Mutations in a minibinder designed against a DUF4242 domain-containing protein

The target was a DUF4242 domain-containing protein, and the site was a surface made up of helices, strands and the loops between them.

Target sequence: MGRYVIERELPGAGELDEQQLHDISARSNEVLAGMSHIEWVQSWVTDDKLYCVYDAANPEDIAEHARQGGFPCDRVSPVTGTISPETGR

Starting sequence of the 94-residue minibinder: HYTSRQKSVLNEIEDEAEDAYEAVKVMFKRRKWFSKKELTYYVEKMIKQFDDFIKSLLKKNGLGDKDSFDEVKDDVLKRRNKFAKNLNELLAKQ

This is the structural model for those sequences.
């Protein structure tokens, strides 16, 4: 299992309302229900881009989830470490 | 005349194309606020992602080299081009 940051260019993402965000999230959950060894951790929605974090045994499953969900999958970056304010203490 | 592996790959491409097409249709219904230019860019990305899937699938199954690919090339391209055509038809209706 590795952790990955996915970038998704989605024009107008920051204008999605609560129902639209729910529908996208529900679609993602539907696709994931048919998959194993992949877990959605969290996503951040910005003006025209989503930053999504997934745990997966194989990054190819991240690409498959995107294809089955109709989600852009523009870049998949392996997480090699984390830092926070606590790290600098 | 196709081996079991070749048949499995062609079937997986077709199944993936069907699933991906339906997913794009759902996105189009929910994304009417997008401009035609934004939808064009989105369709281009989805086709690219499908092309990447095909390349990865062929390589994973030992069909990525020229001689092995040539054996299934016409049927792979037929399925790929149908998917791309279907997506561009969705775009043209917007």
């Amino acid at each position: 299992m590795g952790r990955y940051v996915i970038e998704r260019e989605l024009p107008g993402a920051g204008e999605l309302d609560e129902q639209q965000l729910h529908d996208i999230s529900a679609r993602s959950n539907e696709v994931l229900a048919g998959m194993s060894h992949i877990e959605w951790v969290q996503s951040w929605v910005t003006d025209d881009k989503l930053y999504c974090v997934y745990d997966a045994a194989n990054p190819e499953d991240i690409a498959e989830h995107a294809r089955q969900g109709g989600f852009p999958c523009d870049r998949v970056s392996p997480v090699t470490g984390t830092i926070s304010p606590e790290t600098g203490r | 005349h196709y081996t079991s592996r070749q048949k499995s790959v062609l079937n997986e491409i077709e199944d993936e194309a069907e699933d991906a097409y339906e997913a794009v249709k759902v996105m189009f219904k929910r994304r009417k606020w997008f401009s035609k230019k934004e939808l064009t860019y989105y369709v281009e990305k989805m086709i690219k992602q499908f092309d990447d899937f095909i390349k990865s699938l062929l390589k994973k199954n030992g069909l990525g080299d020229k001689d092995s690919f040539d054996e299934v090339k016409d049927d792979v391209l037929k399925r790929r081009n149908k998917f791309a055509k279907n997506l561009n038809e969705l775009l043209a209706k917007q």

On the target, the site included a loop from G70 to C73, the helix before it bearing E64, R67, Q68 and G69, and the acidic strand residues E9 and D74. It continued across the L10 to G12 loop to L16, Q20, D23 and I24. The binder met this surface with two helices and their connecting loop.

Nothing here was measured: the structures were modelled, and every effect on binding was computed from the predicted interface. Each mutant was made from and compared with the parent sequence, meaning the highest-ranked design at that point. Mutations always refer to the binder.

F34M+S56E changed a loop phenylalanine that rested on target P11 and a helix 2 serine that only grazed target E60. The pair was strongly disfavored by the calculation, and no reliable bound structure emerged. Aromatic rings stack well on proline, so losing the ring may have mattered, as may placing a glutamate near target E60. The two effects could not be separated.

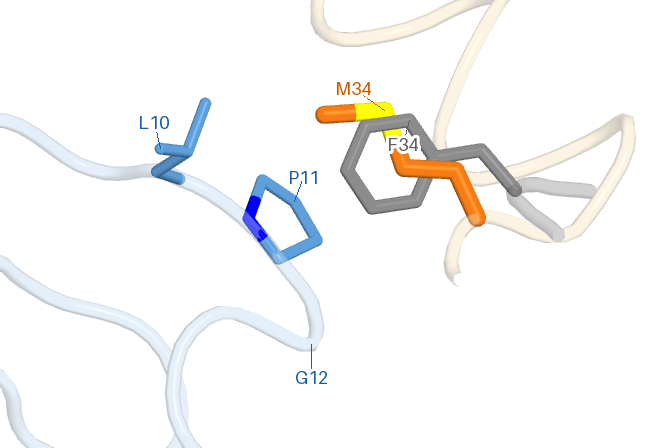
F34M beside target L10, P11 and G12, with the old side chain in gray, the new one in orange and target residues in blue. The close-ups each come from a single predicted structure, whose polar contacts are dashed; the description keeps to bonds found in a majority of the models.

Q49N shortened a helix 2 glutamine that hydrogen bonded to the backbone of target F71 and C73 and lay against P72 and C73. Predicted affinity fell sharply, and the binder could no longer be placed with confidence. Asparagine keeps the amide but is one methylene shorter, which probably left it unable to reach both backbone partners.

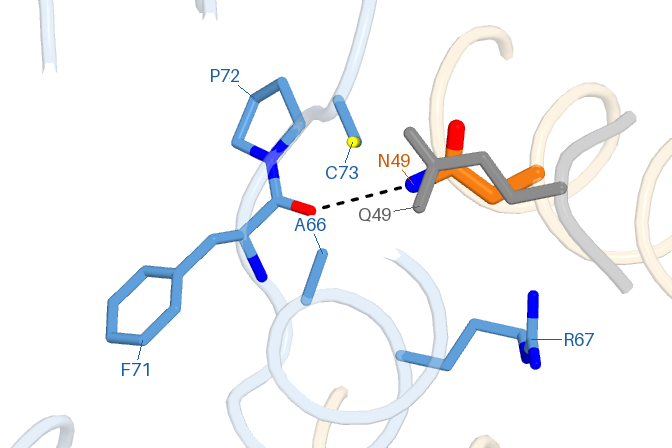
Q49N with target A66, R67 and F71 to C73.

R30I replaced a helix 1 arginine that leaned on target D23 and hydrogen bonded to its backbone. Predicted binding improved, and the mutation entered the parent sequence. I30 nestled against target Q20, D23 and I24 and made a backbone hydrogen bond with Q20. A compact, branched hydrocarbon seemed to fit this face of the target helix better than a long, charged side chain.

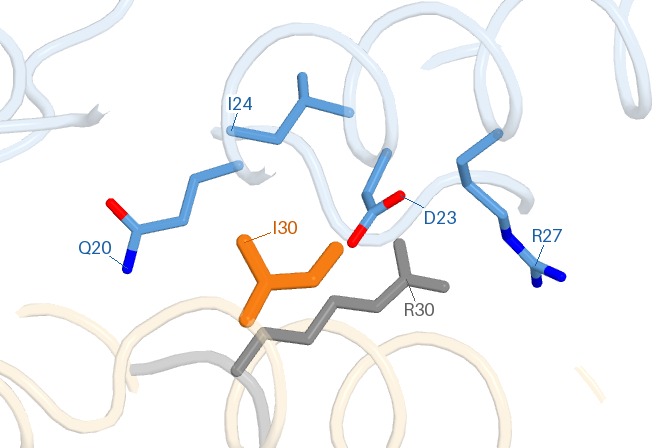
R30I facing target Q20, D23, I24 and R27.

Y42I removed a helix 2 tyrosine that hydrogen bonded to the backbone of target G70 and sat against P72. The change was computed to be highly unfavorable and gave no dependable model of the complex. Isoleucine is hydrophobic, but it has neither a flat ring nor a hydroxyl, so it probably could not reproduce either interaction.

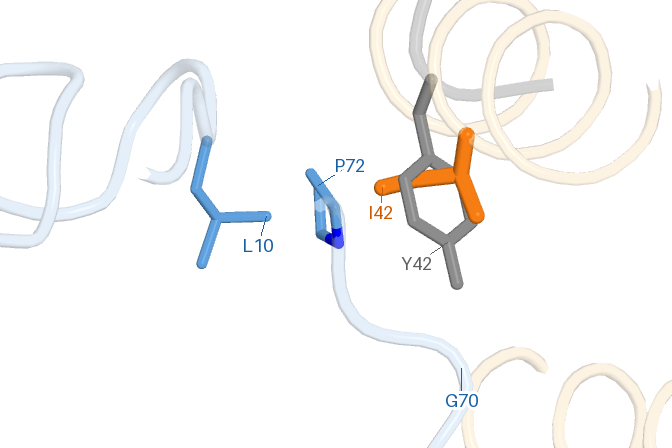
Y42I near target L10, G70 and P72.

A23T+Y42Q combined a change to the helix 1 alanine touching target G69 with another replacement of the tyrosine at target G70 and P72. Predicted binding was greatly reduced, leaving the binding mode unresolved. Threonine may have crowded target G69, and glutamine offered no ring to lay on the proline, but neither mutation was tested alone.

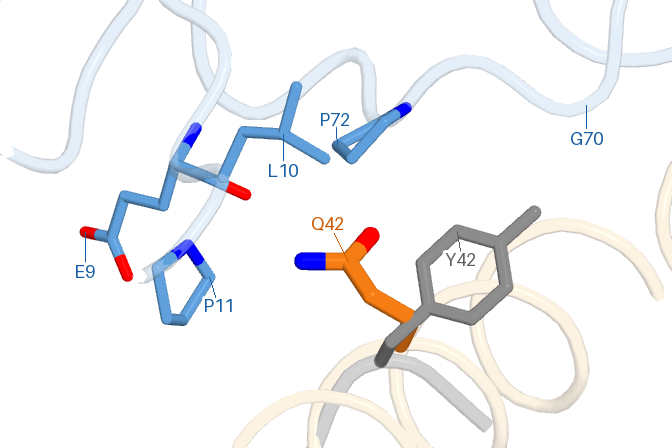
Y42Q, laid onto the earlier design's pose, with target E9, L10, P11, G70 and P72.

A23Y put a large aromatic side chain where the alanine methyl group met target G69. It was predicted to be very harmful, and no convincing bound arrangement was found. Contact with a glycine means a close approach to the target's main chain, which likely left too little room for a ring.

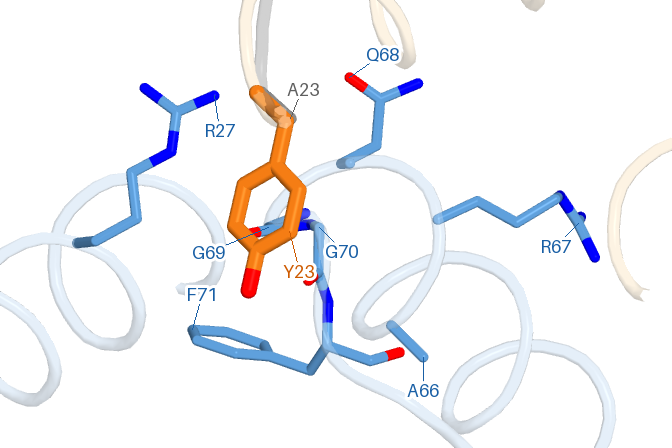
A23Y, laid onto the earlier design's pose, with target R27 and A66 to F71.

I30K exchanged the isoleucine lying on target Q20, D23 and I24 for lysine. The calculation strongly disfavored this mutant and did not settle on a position for it. Loss of nonpolar contact with target I24 was a plausible cause. Charge alone could not explain the severity, since the starting design had docked with arginine here, perhaps helped by its hydrogen bond to target D23.

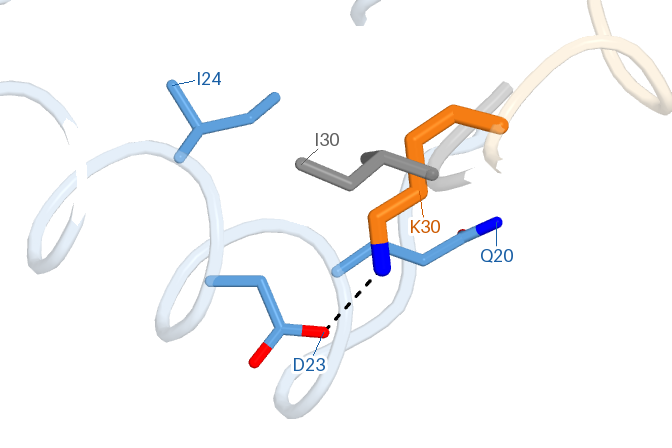
I30K against target Q20, D23 and I24.

K60H altered a helix 2 lysine that had no consistent contact with the target. Predicted affinity dropped steeply, and the modelled complex became unreliable. The parent's contacts did not explain this result.

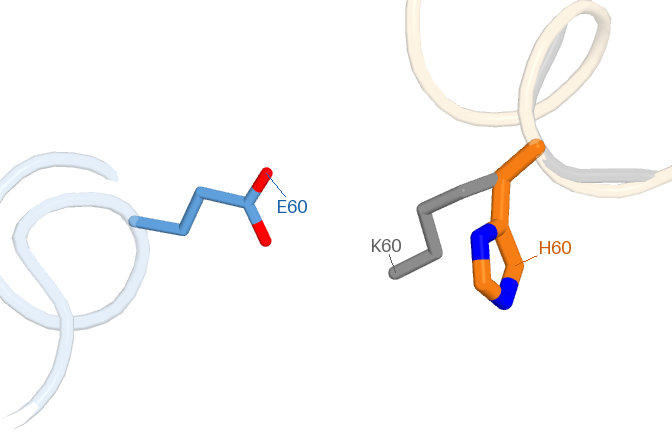
K60H, laid onto the earlier design's pose, near target E60.

A23L replaced the alanine next to target G69 with a larger aliphatic residue. Leucine was computed to be very unfavorable, with no trustworthy docking of the binder. Taken with the tyrosine result, this suggested that space was the limit at position 23, and that extra hydrophobic surface could not make up for the bulk.

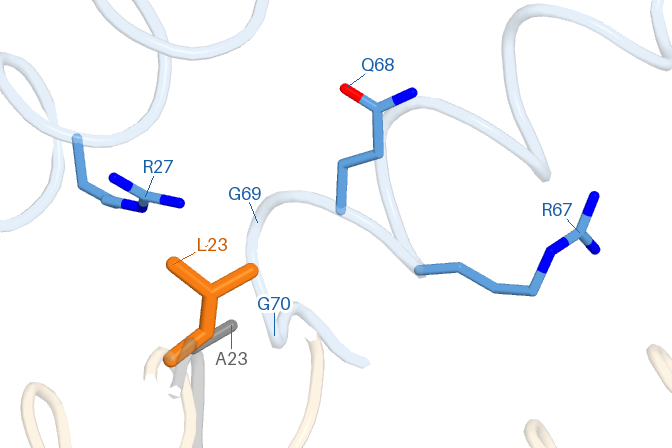
A23L beside target R27 and R67 to G70.

Q49L substituted a nonpolar side chain of similar size for the glutamine bonded to the backbone of target F71 and C73. Predicted binding was much reduced, and the binder's placement was uncertain. Leucine cannot form side-chain hydrogen bonds and may have covered those backbone groups without satisfying them. Together with Q49N, this implied that both the amide and its reach mattered.

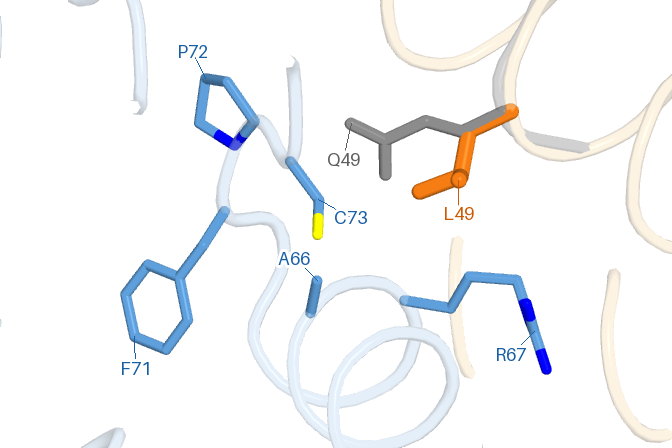
Q49L, laid onto the earlier design's pose, with target A66, R67 and F71 to C73.

M27R+R31K changed two helix 1 residues, a methionine lying on target G70 and F71 and an arginine touching target L10. Together they were predicted to be severely harmful, and they yielded no well-defined complex. Putting a charge against target F71 looked more disruptive than swapping one basic residue for another, although the double mutant could not establish that.

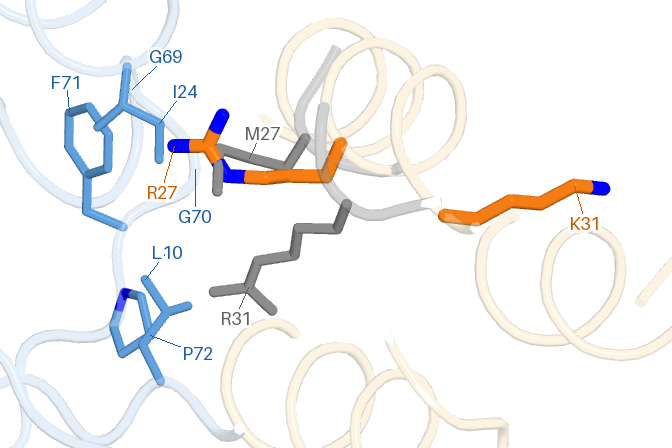
M27R+R31K, laid onto the earlier design's pose, with target L10, I24 and G69 to P72.

E16Q+Q49D neutralized a helix 1 glutamate that formed a salt bridge with target R67 while sitting close to target E64. It also replaced the glutamine that held the backbone of target F71 and C73. The combination was heavily disfavored by the calculation, and its contacts could not be assigned. Aspartate is shorter than glutamine and lacks its hydrogen bond donor, which fitted the earlier results at position 49, but the lost salt bridge may also have contributed.

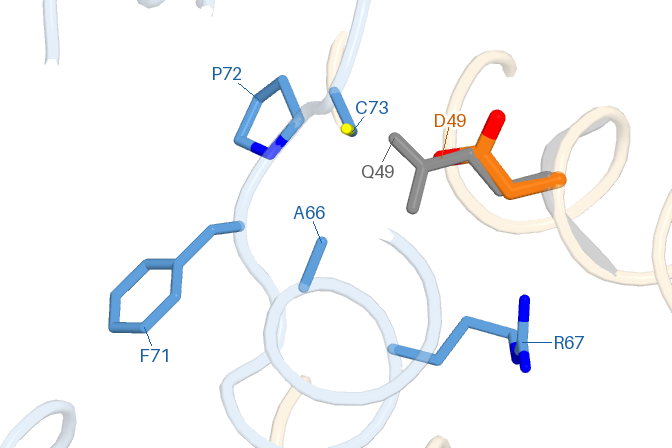
Q49D, laid onto the earlier design's pose, with target A66, R67 and F71 to C73.

M27G removed the side chain that covered target G70 and F71. Predicted affinity fell a long way, and no credible binding geometry remained. Glycine probably left a cavity at the interface and may also have loosened helix 1. Both mutants at this position were consistent with a need for a substantial nonpolar side chain.

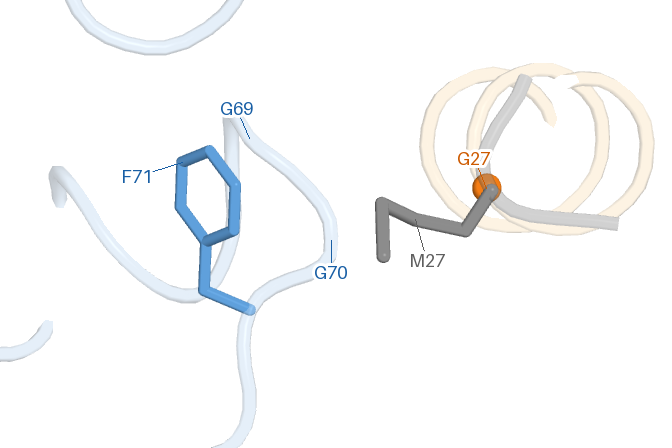
M27G next to target G69, G70 and F71.

W33N replaced a loop tryptophan that lay against target L16 and Q20. The mutation was predicted to be helpful and was carried forward with R30I. N33 hydrogen bonded to target Q20, and binder M27 gained contact with target I24. A small polar residue may have suited this edge of the site by pairing with the glutamine and letting helix 1 settle closer.

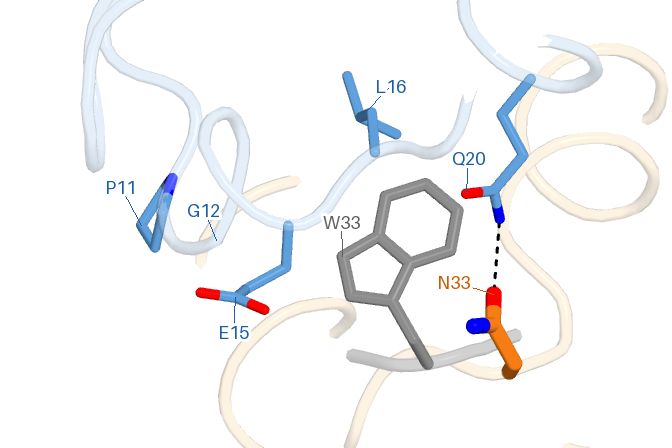
W33N with target P11, G12, E15, L16 and Q20.

F53D put an acid in place of the helix 2 phenylalanine resting on target R67. Predicted binding was essentially unchanged, and the parent sequence kept F53. The aspartate only brushed target A63 and R67, forming no salt bridge, and binder Y42 lost its packing against target G70. The ring's contact with the arginine therefore appeared to be dispensable.

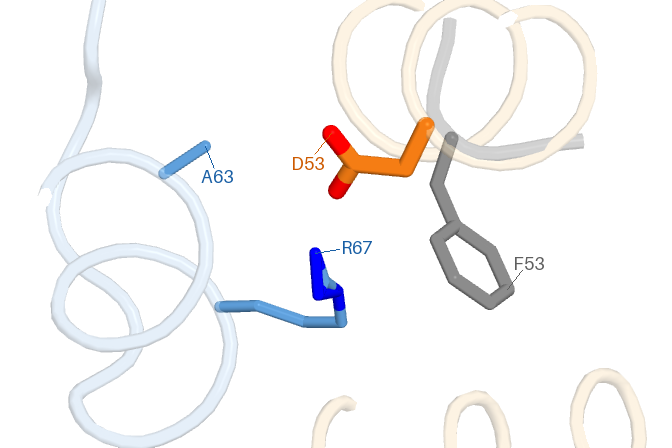
F53D near target A63 and R67.

A23G took away the methyl group that touched target G69. Predicted affinity rose markedly, and glycine became part of the parent sequence. G23 made only glancing contact with target R27, Q68, G69 and G70. Elsewhere, binder Y42 gained contact with target L10 and binder K45 with target P72, while binder D19 came near the like charge of target E64. Glycine usually costs a helix some stability, but here it probably allowed a closer fit. That reading agreed with all the larger residues tried at this position and suggested that even alanine had been too big.

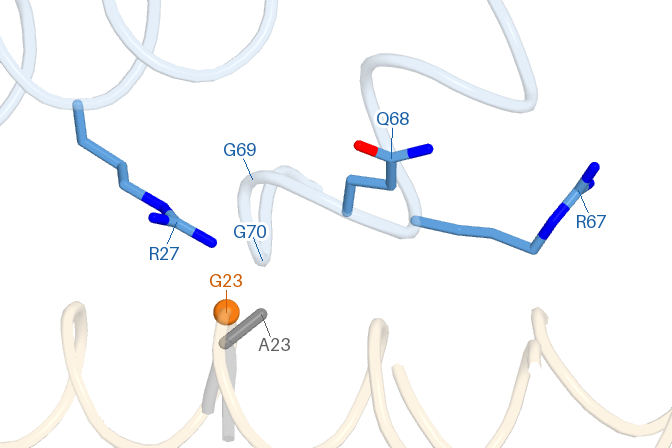
A23G beside target R27 and R67 to G70.

E38R reversed the charge of a helix 2 residue that leaned on target P11. It was predicted to be harmless but offered no clear gain, so it was not kept. The arginine lay along target P11 and G12 and formed a salt bridge with target E15. An ion pair at the rim of a site competes with water, which may be why the added contact counted for little.

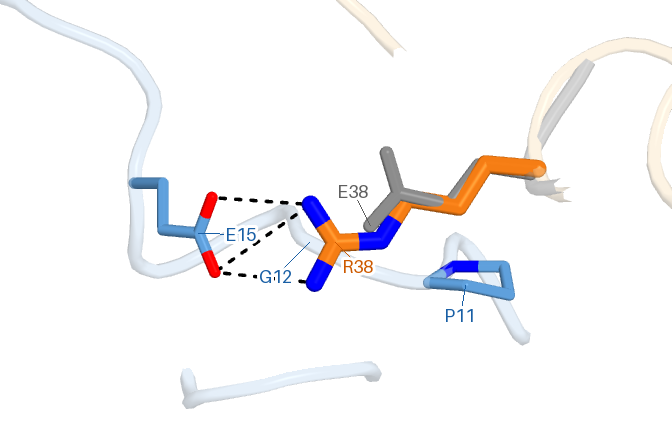
E38R with target P11, G12 and E15.

E16L removed the glutamate that paired with target R67 and sat near target E64. The change was computed to be unfavorable, and the parent sequence retained E16. Leucine made only a faint contact with target E64. The salt bridge was apparently worth more than relief from the neighboring negative charge.

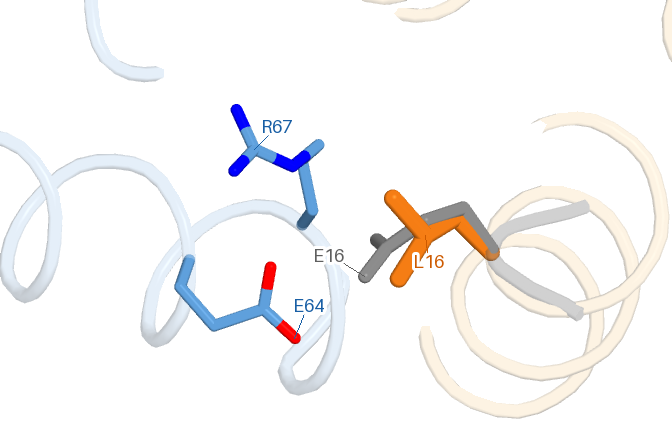
E16L facing target E64 and R67.

D19K+R31L changed two helix 1 residues: the aspartate near target E64, and the arginine that touched target L10 and hydrogen bonded to the backbone of P11. The pair was favored by the calculation, and both mutations were kept. K19 lay against target Q68, while L31 only skimmed target L10, L16 and Q20. Binder A20 gained contact with target R67 and binder F34 with target L10, whereas the contacts of binder Y42 with target L10 and binder K45 with target P72 were lost. Lysine may have relieved charge repulsion, and leucine may have made room for F34, but neither could be credited separately.

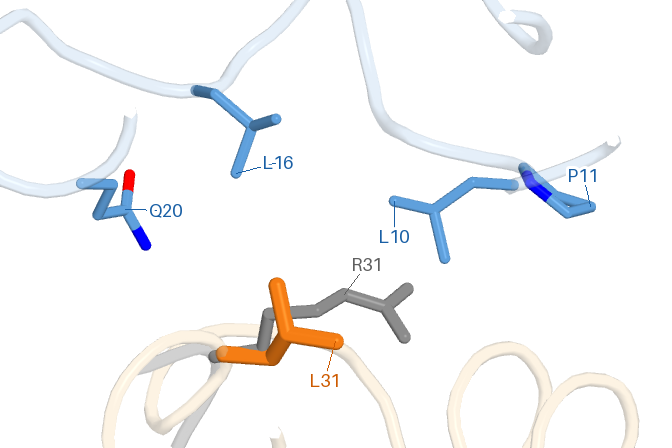
R31L among target L10, P11, L16 and Q20.

The best design overall carried D19K+A23G+R30I+R31L+W33N. Its predicted binding was greatly improved over that of the starting design, and its interface was modelled with confidence.

Final sequence: HYTSRQKSVLNEIEDEAEKAYEGVKVMFKILKNFSKKELTYYVEKMIKQFDDFIKSLLKKNGLGDKDSFDEVKDDVLKRRNKFAKNLNELLAKQ

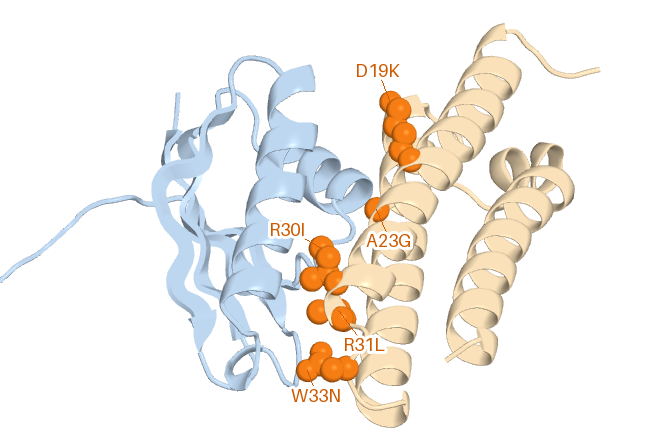
The whole final complex, with the target in pale blue, the binder in pale orange and side chains that differ from the start as orange spheres.

Taken together, the predictions favored a binder that gripped the target's G70 to C73 loop through backbone hydrogen bonds and close packing. On the binder, that meant glutamine at 49 to reach the main chain, tyrosine at 42 to supply both a ring and a hydroxyl, and methionine at 27 to cover target I24, G70 and F71. Binder M46 lay on the same loop, and binder Y41 and K45 engaged the target's acidic strand residues, although these three were never varied. Along helix 1 and the following loop, the predictions preferred glycine at 23 opposite target G69, a compact hydrophobic residue at 30 and a small hydrogen bonding residue at 33.

Around that core, the calculation favored keeping glutamate at binder position 16 for target R67, and it favored lysine at 19 and leucine at 31 as a pair. Binder F34 seemed worth keeping on the evidence of a double mutant, as did binder K60, which did not tolerate histidine and formed a salt bridge with target E60 in the final model. Positions 38 and 53 each accepted a very different side chain and looked the most open to change. On these predictions, the changes to avoid were added bulk at 23, a gap or probably a charge at 27, lysine at 30, loss of the tyrosine at 42, and a shorter or nonpolar side chain at 49.